Reading a minibinder's interface with a DUF5397 protein

The target is a DUF5397 family protein from Acidithiobacillus: MPPLLENVLYNHEIRRVPMQPHIAGFPHPELIGTFRQFGPFGIPYQILKEGHDTVKGWTVEIEVPQTGERLEYPLKDALDDPEAR

The starting design is an 88-residue helical minibinder: SDEREKRRRIVKIHLKLIIRRIKKGDRKIARSLLIQNGDVLAANLSDENATEFTELVDAVLNAPDDDELWEKLAKFLEKILKELEAEQ

In silico complex, binder last:
């Protein structure tokens, strides 16, 4: 569940000290810059950049053009969301 | 269950976006979100909540400068959001 009430961007530049080698890289760089929507009926958002590799998986930073809000959003949800026009 | 969880996630996101616009006083954008998404949001609420949602949205759209109506709508949307969050 993405926290929409507060866009908390961690000030720490350490993405996680990895205990596993694969966390050094964001797994879907092809999504950066693309537009998706919150499900089949939702409003569009743009994926701006990778977020963080958390215990619940990677996140992305998105922007909702209609509101100008930037949010940290789960990558798994972005992958499940349809492309927007 | 996956589809219900997806619909709940989507509804929560839209409610949060609308609530934040109302609380910031950004009523033009809040109104636009309500017009654009209102029917779909109502279709994903219980019958009782959908009825109240529709009545409150209609009231706000007919009296867009009424502070009390906007506050009443925001409180209602927060109640719905809490209910949806508690279902997890």
């Amino acid at each position: 569940m993405p926290p929409l009430l507060e866009n908390v961007l961690y000030n720490h530049e350490i993405r996680r000290v990895p205990m596993q080698p694969h966390i050094a890289g964001f797994p879907h760089p092809e999504l950066i810059g693309t537009f998706r929507q919150f499900g089949p009926f939702g409003i569009p958002y743009q994926i701006l950049k990778e977020g963080h590799d958390t215990v619940k998986g990677w996140t992305v930073e998105i922007e909702v053009p209609q509101t100008g809000e930037r949010l940290e959003y789960p990558l798994k949800d972005a992958l499940d969301d349809p492309e927007a026009r | 269950s996956d589809e219900r969880e997806k619909r709940r996630r989507i509804v929560k996101i839209h409610l949060k976006l609308i609530i934040r616009r109302i609380k910031k006083g950004d009523r033009k954008i809040a109104r636009s979100l309500l017009i654009q998404n209102g029917d779909v949001l109502a279709a994903n609420l219980s019958d009782e909540n959908a009825t109240e949602f529709t009545e409150l949205v209609d009231a706000v759209l007919n009296a867009p400068d009424d502070d009390e109506l906007w506050e009443k709508l925001a409180k209602f949307l927060e109640k719905i959001l809490k209910e949806l969050e508690a279902e997890q």

The site combines a largely nonpolar loop (F38, G39, F41, G42, I43), a second loop bearing Q66 and T67, strand residues E69 and Y73, and the acidic helix residues D77 and D80. The binder's first helix runs across it, with I10, I13, H14 and L17 flanked by K6 and R9 at one end and R20 and R21 at the other. Its second helix adds L33, Q36 and V40.

Nothing here was measured: all structures and outcomes are computed predictions. Each step makes one change to the binder and is compared with the best design so far.

Q: With I10→M, would the binder be predicted to hold the target more firmly?

A: No, far less firmly. I10, in the first helix, packs against the target's F38, G39 and F41. Methionine only grazes F38 and G42, and the binder shifts position. A slender, flexible chain probably braces this loop poorly.

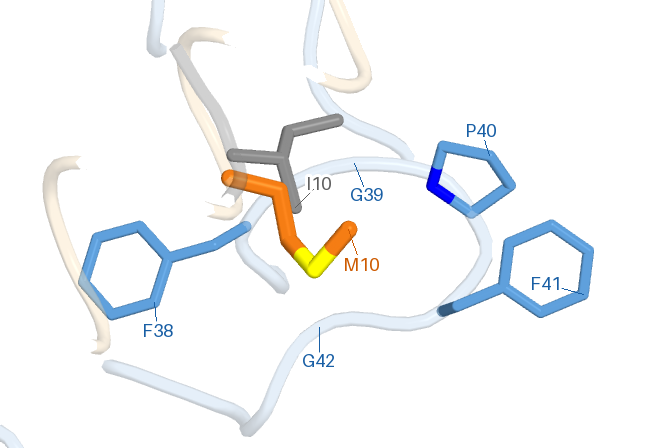
I10→M beside the target's F38 to G42, with the old side chain gray, the new one orange and target residues blue. These views use one predicted model apiece and draw its polar contacts as dashes; a bond that most other predictions lack is treated as absent in the text.

Q: How would L33→F alter the modelled interaction?

A: It would weaken it. From the second helix, leucine rests against the target's I43 and Q66. Phenylalanine keeps I43 but trades Q66 for T67, suggesting that a flat ring fits less well between these loops.

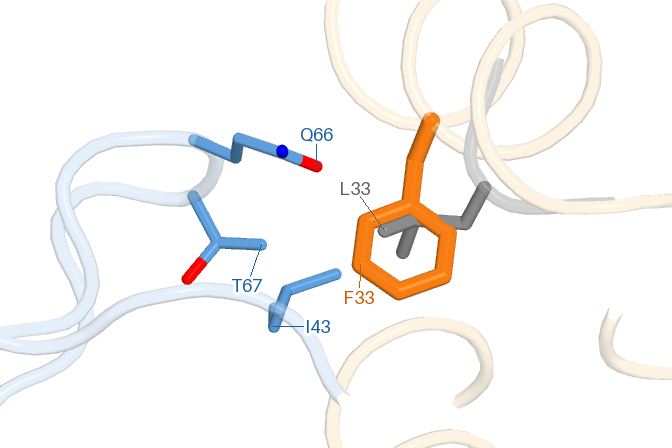
L33→F with the target's I43, Q66 and T67.

Q: Suppose Q36→I is introduced. What happens to predicted binding?

A: It drops sharply. Q36, in the second helix, hydrogen-bonds to the target's Q66, which isoleucine's side chain cannot do. The variant finds no reliable placement on the target, so that polar link may help set the binder's position.

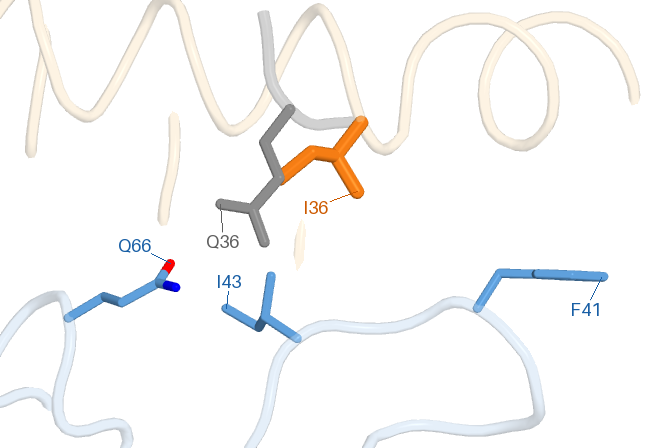
Q36→I with the target's F41, I43 and Q66.

Q: Is R21→Q expected to make the binder stickier?

A: Yes, likely stickier, and the change is carried forward. R21, in the first helix, lies against the target's T67 and E69 and forms a salt bridge with E69. Glutamine keeps the T67 contact and hydrogen-bonds to E69, while the binder's K24 gains a salt bridge to it. The shorter, neutral side chain may let more partners share this carboxylate.

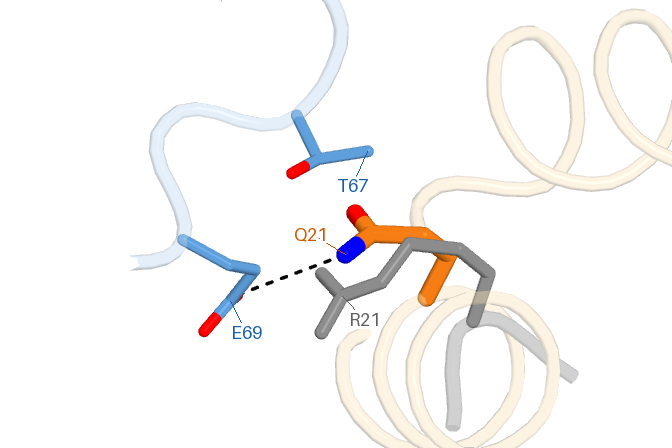
R21→Q with the target's T67 and E69.

Q: Does I13→M raise, lower or preserve predicted binding?

A: It lowers it greatly. In the best design so far, I13 reaches from the first helix to the target's F38, L71 and Y73. Methionine retains only F38. Nearby, the binder's R9 gains contacts with Y73, D77 and D81, while K6 loses D77 and D81. Isoleucine's compact, branched shape seems better suited to this hydrophobic patch.

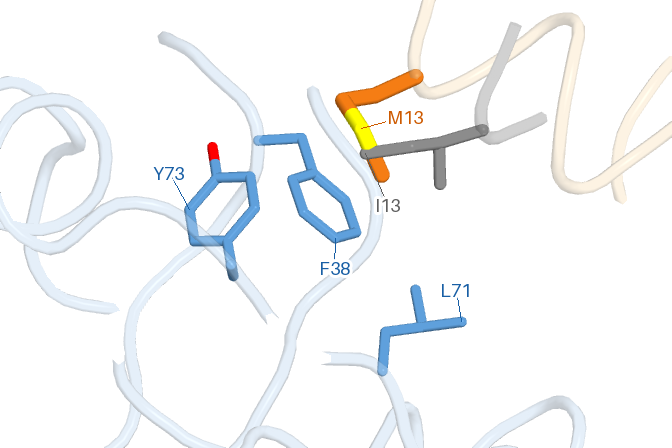
I13→M with the target's F38, L71 and Y73.

Q: Were the binder to carry H14→N, how would it fare against the best design so far?

A: It is predicted to fare far worse. H14, midway along the first helix, sits against the target's F38 and G42 and hydrogen-bonds to the backbone of I43. Asparagine merely brushes I43. The binder's N37 picks up I43, but I10 loses Y73 and Q36 loses its bond to Q66. Histidine's ring probably supplies packing that a small amide cannot.

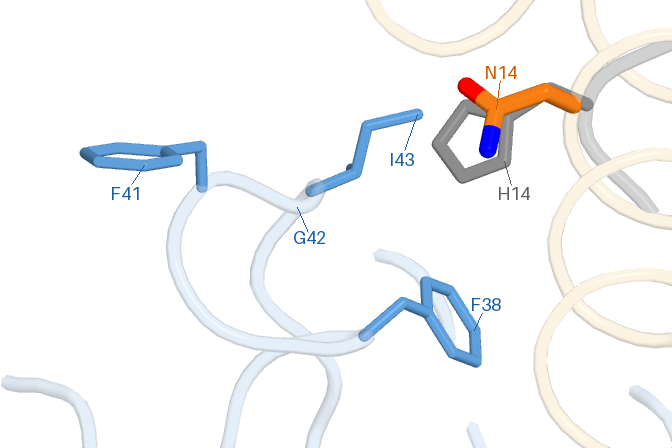
H14→N with the target's F38, F41, G42 and I43.

Q: Would L41→M give a firmer hold in the prediction?

A: No, a much weaker one. The binder's L41, in the second helix, only skims the target's F41, and methionine makes no lasting contact. The binder's K6 also loses D77 and D81. These contacts do not readily explain so large a drop.

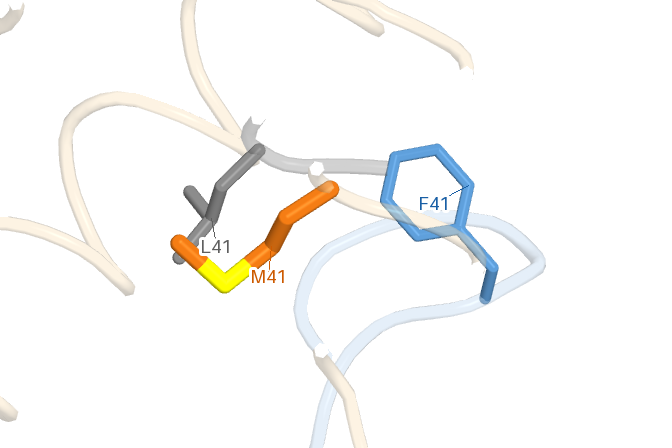
The binder's L41→M with the target's F41.

Q: What would L17→K do to the computed interaction?

A: It would weaken it severely. L17, in the first helix, nestles against the target's V64 and E69. With lysine, no dependable complex emerges. Although E69 offers an opposite charge, the position appears to need nonpolar packing, and burying a charge there would be costly.

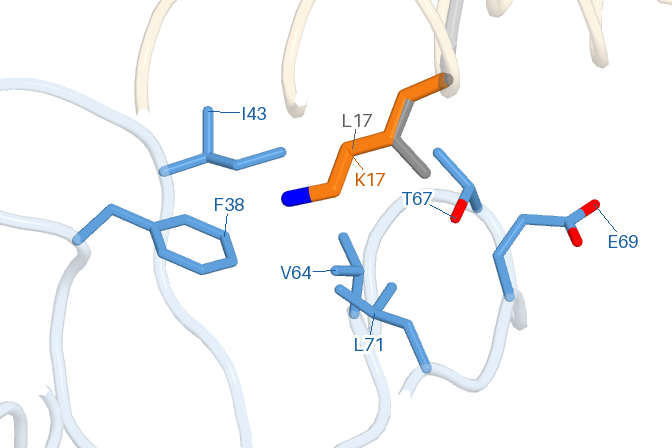
L17→K, with the variant laid onto the earlier design's pose, among the target's F38, I43, V64, T67, E69 and L71.

Q: If I13→K goes in, what happens to predicted binding?

A: It falls steeply. Isoleucine's contacts with the target's F38, L71 and Y73 give way to an uncertain binding arrangement. Like methionine, lysine is long and unbranched, and it also brings a charge that this oily patch probably accommodates badly.

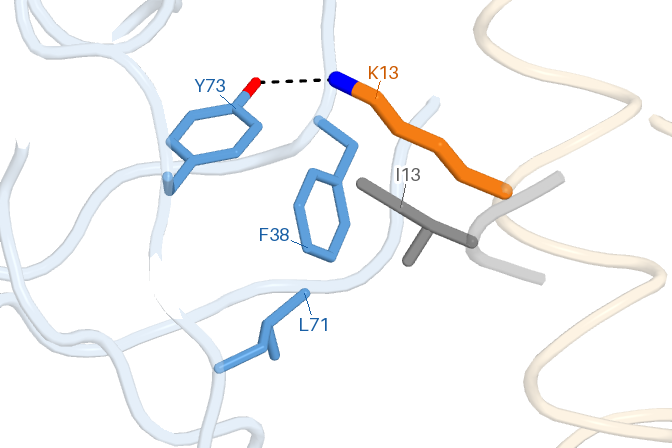
I13→K with the target's F38, L71 and Y73.

Q: Is I10→W likely to make the modelled binder stickier?

A: Yes, and it joins R21→Q in the best design so far. At this point I10 touches the target's F38, F41 and Y73. Tryptophan lies against F38, G39 and P40 and hydrogen-bonds to D81. The binder's R9 gains contacts with Y73, D77 and D81, while K6 lets go of D77 and D80. Unlike methionine, the indole offers a broad, rigid face and a hydrogen-bond donor, which plausibly suits a loop bordered by an aspartate.

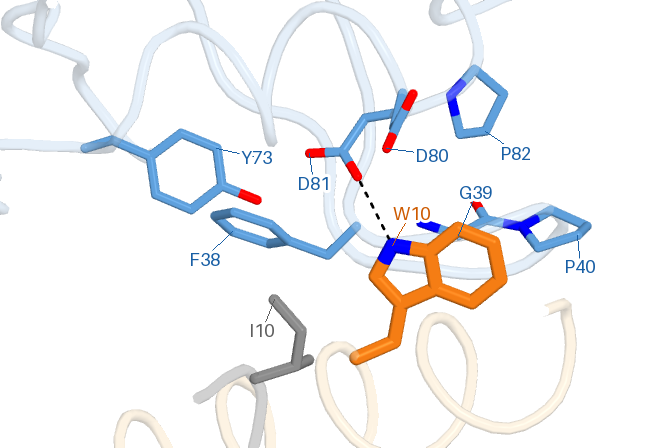
I10→W with the target's F38, G39, P40, Y73, D80, D81 and P82.

Q: With W10 in place, does H14→N raise, lower or preserve expected binding?

A: It lowers it, though less drastically than before. Histidine contacts the target's F38, G42 and I43, including the backbone bond to I43. Asparagine now touches I43 and hydrogen-bonds to the backbones of F38 and I43, but loses the packing against F38 and G42. The binder's L17 gains I43, and S32 loses its bond to Q66. An extra hydrogen bond apparently does not replace the ring.

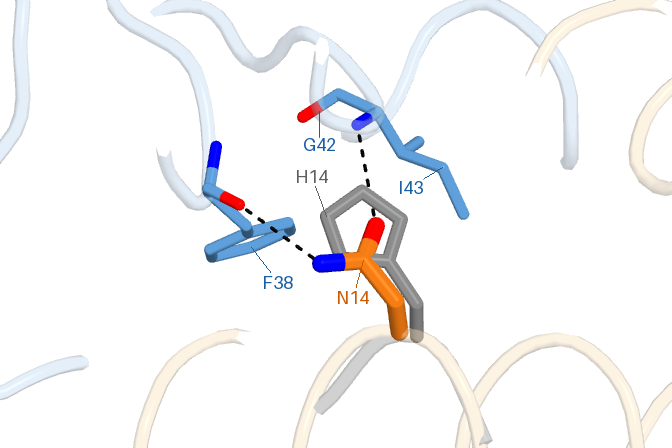
H14→N, with the old binder laid onto the new pose, beside the target's F38, G42 and I43.

Q: How would a binder carrying V40→Y compare with the best design so far?

A: It is predicted to be about on par, and the change is not kept. V40, in the second helix, now has only a glancing contact with the target's F41. Tyrosine finds no stable partner, and the binder's H14 loses G42. The position seems too peripheral for added bulk to help.

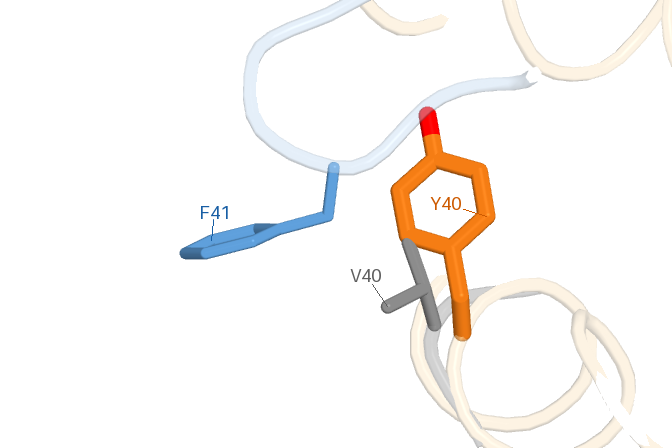
V40→Y with the target's F41.

Q: Given D47→P, would the binder be expected to hold on more firmly?

A: No, about as firmly as before, so D47 stays. This position is in the third helix, and neither aspartate nor proline makes a sustained contact with the target, which fits the lack of effect.

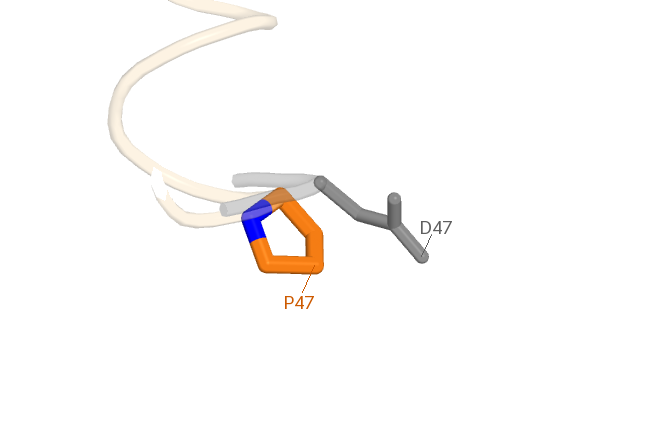
D47→P, with no target residue close enough to be drawn.

Q: How would H14→A affect the predicted interaction?

A: It would weaken it. Alanine gives up histidine's contacts with the target's F38, G42 and I43, including the backbone bond, and touches F41 instead. The binder's W10 and V11 also gain F41 and L17 gains I43, but S32 and L33 both lose Q66. As with asparagine, rearranging around a smaller side chain seems not to make up for the ring.

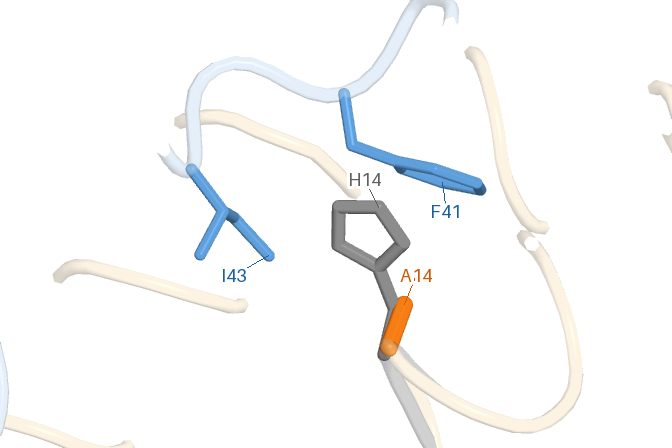
H14→A, with the old binder laid onto the new pose, beside the target's F41 and I43.

Q: Say R9→A is introduced. What becomes of computed binding?

A: It decreases greatly. R9, in the first helix, hydrogen-bonds to the target's Y73, leans on D77 and forms salt bridges with D77 and D81. Alanine keeps none of these. The binder's W10 also loses G39, P40 and D81. New contacts form from K6 to D80, W10 to the F38 backbone and L17 to V64, without making up the loss. Arginine likely both anchors the acidic patch and helps seat the tryptophan.

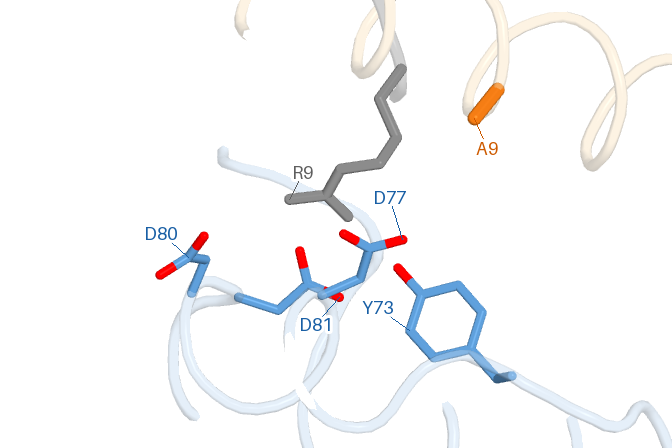
R9→A with the target's Y73, D77, D80 and D81.

Q: Is L33→H predicted to make the binder stickier?

A: No, far less sticky. Leucine fits against the target's I43 and Q66, whereas the histidine variant has no convincing bound position. Both rings tried here do worse than leucine, and histidine's polarity may add a further penalty beside I43.

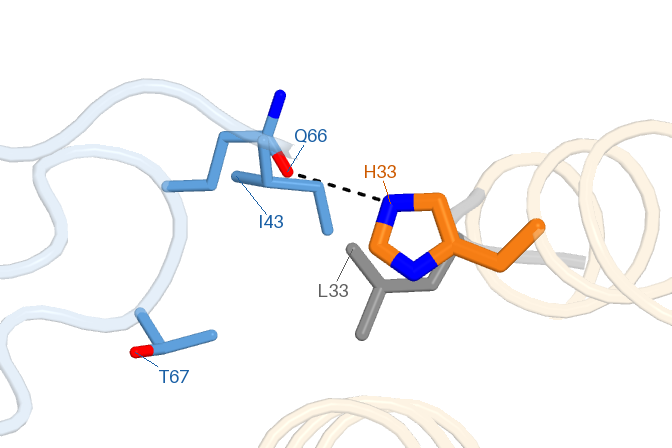
L33→H with the target's I43, Q66 and T67.

The best design overall carries R21→Q and I10→W. It is predicted to bind far better than the start, with a confidently modelled interface.

Its sequence is: SDEREKRRRWVKIHLKLIIRQIKKGDRKIARSLLIQNGDVLAANLSDENATEFTELVDAVLNAPDDDELWEKLAKFLEKILKELEAEQ

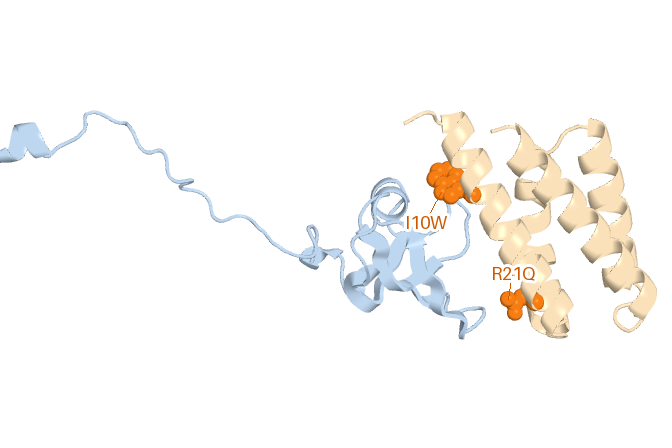
The final complex, with the target pale blue, the binder pale orange and the side chains that differ from the start as orange spheres.

For this target, the predictions favor a first helix with a closely fitted core. That means tryptophan at binder position 10, against the target's F38 to P40 and bonded to D81; branched, nonpolar I13 and L17 around F38; and histidine at 14, combining ring packing with a bond to the I43 backbone. Polar groups flank this core: arginine at 9 for the target's Y73, D77 and D81, and glutamine at 21, which shares E69 with the binder's R20 and K24.

On the second helix, they favor leucine at 33 against the target's I43 and Q66, and a hydrogen-bonding glutamine at 36 for Q66, with the binder's S32 and N37 adding contacts. The changes tried at 40 and 47 make little difference. The predictions argue against methionine at 10, 13 or 41, lysine at 13 or 17, smaller side chains at 9 or 14, rings at 33, and a nonpolar replacement at 36.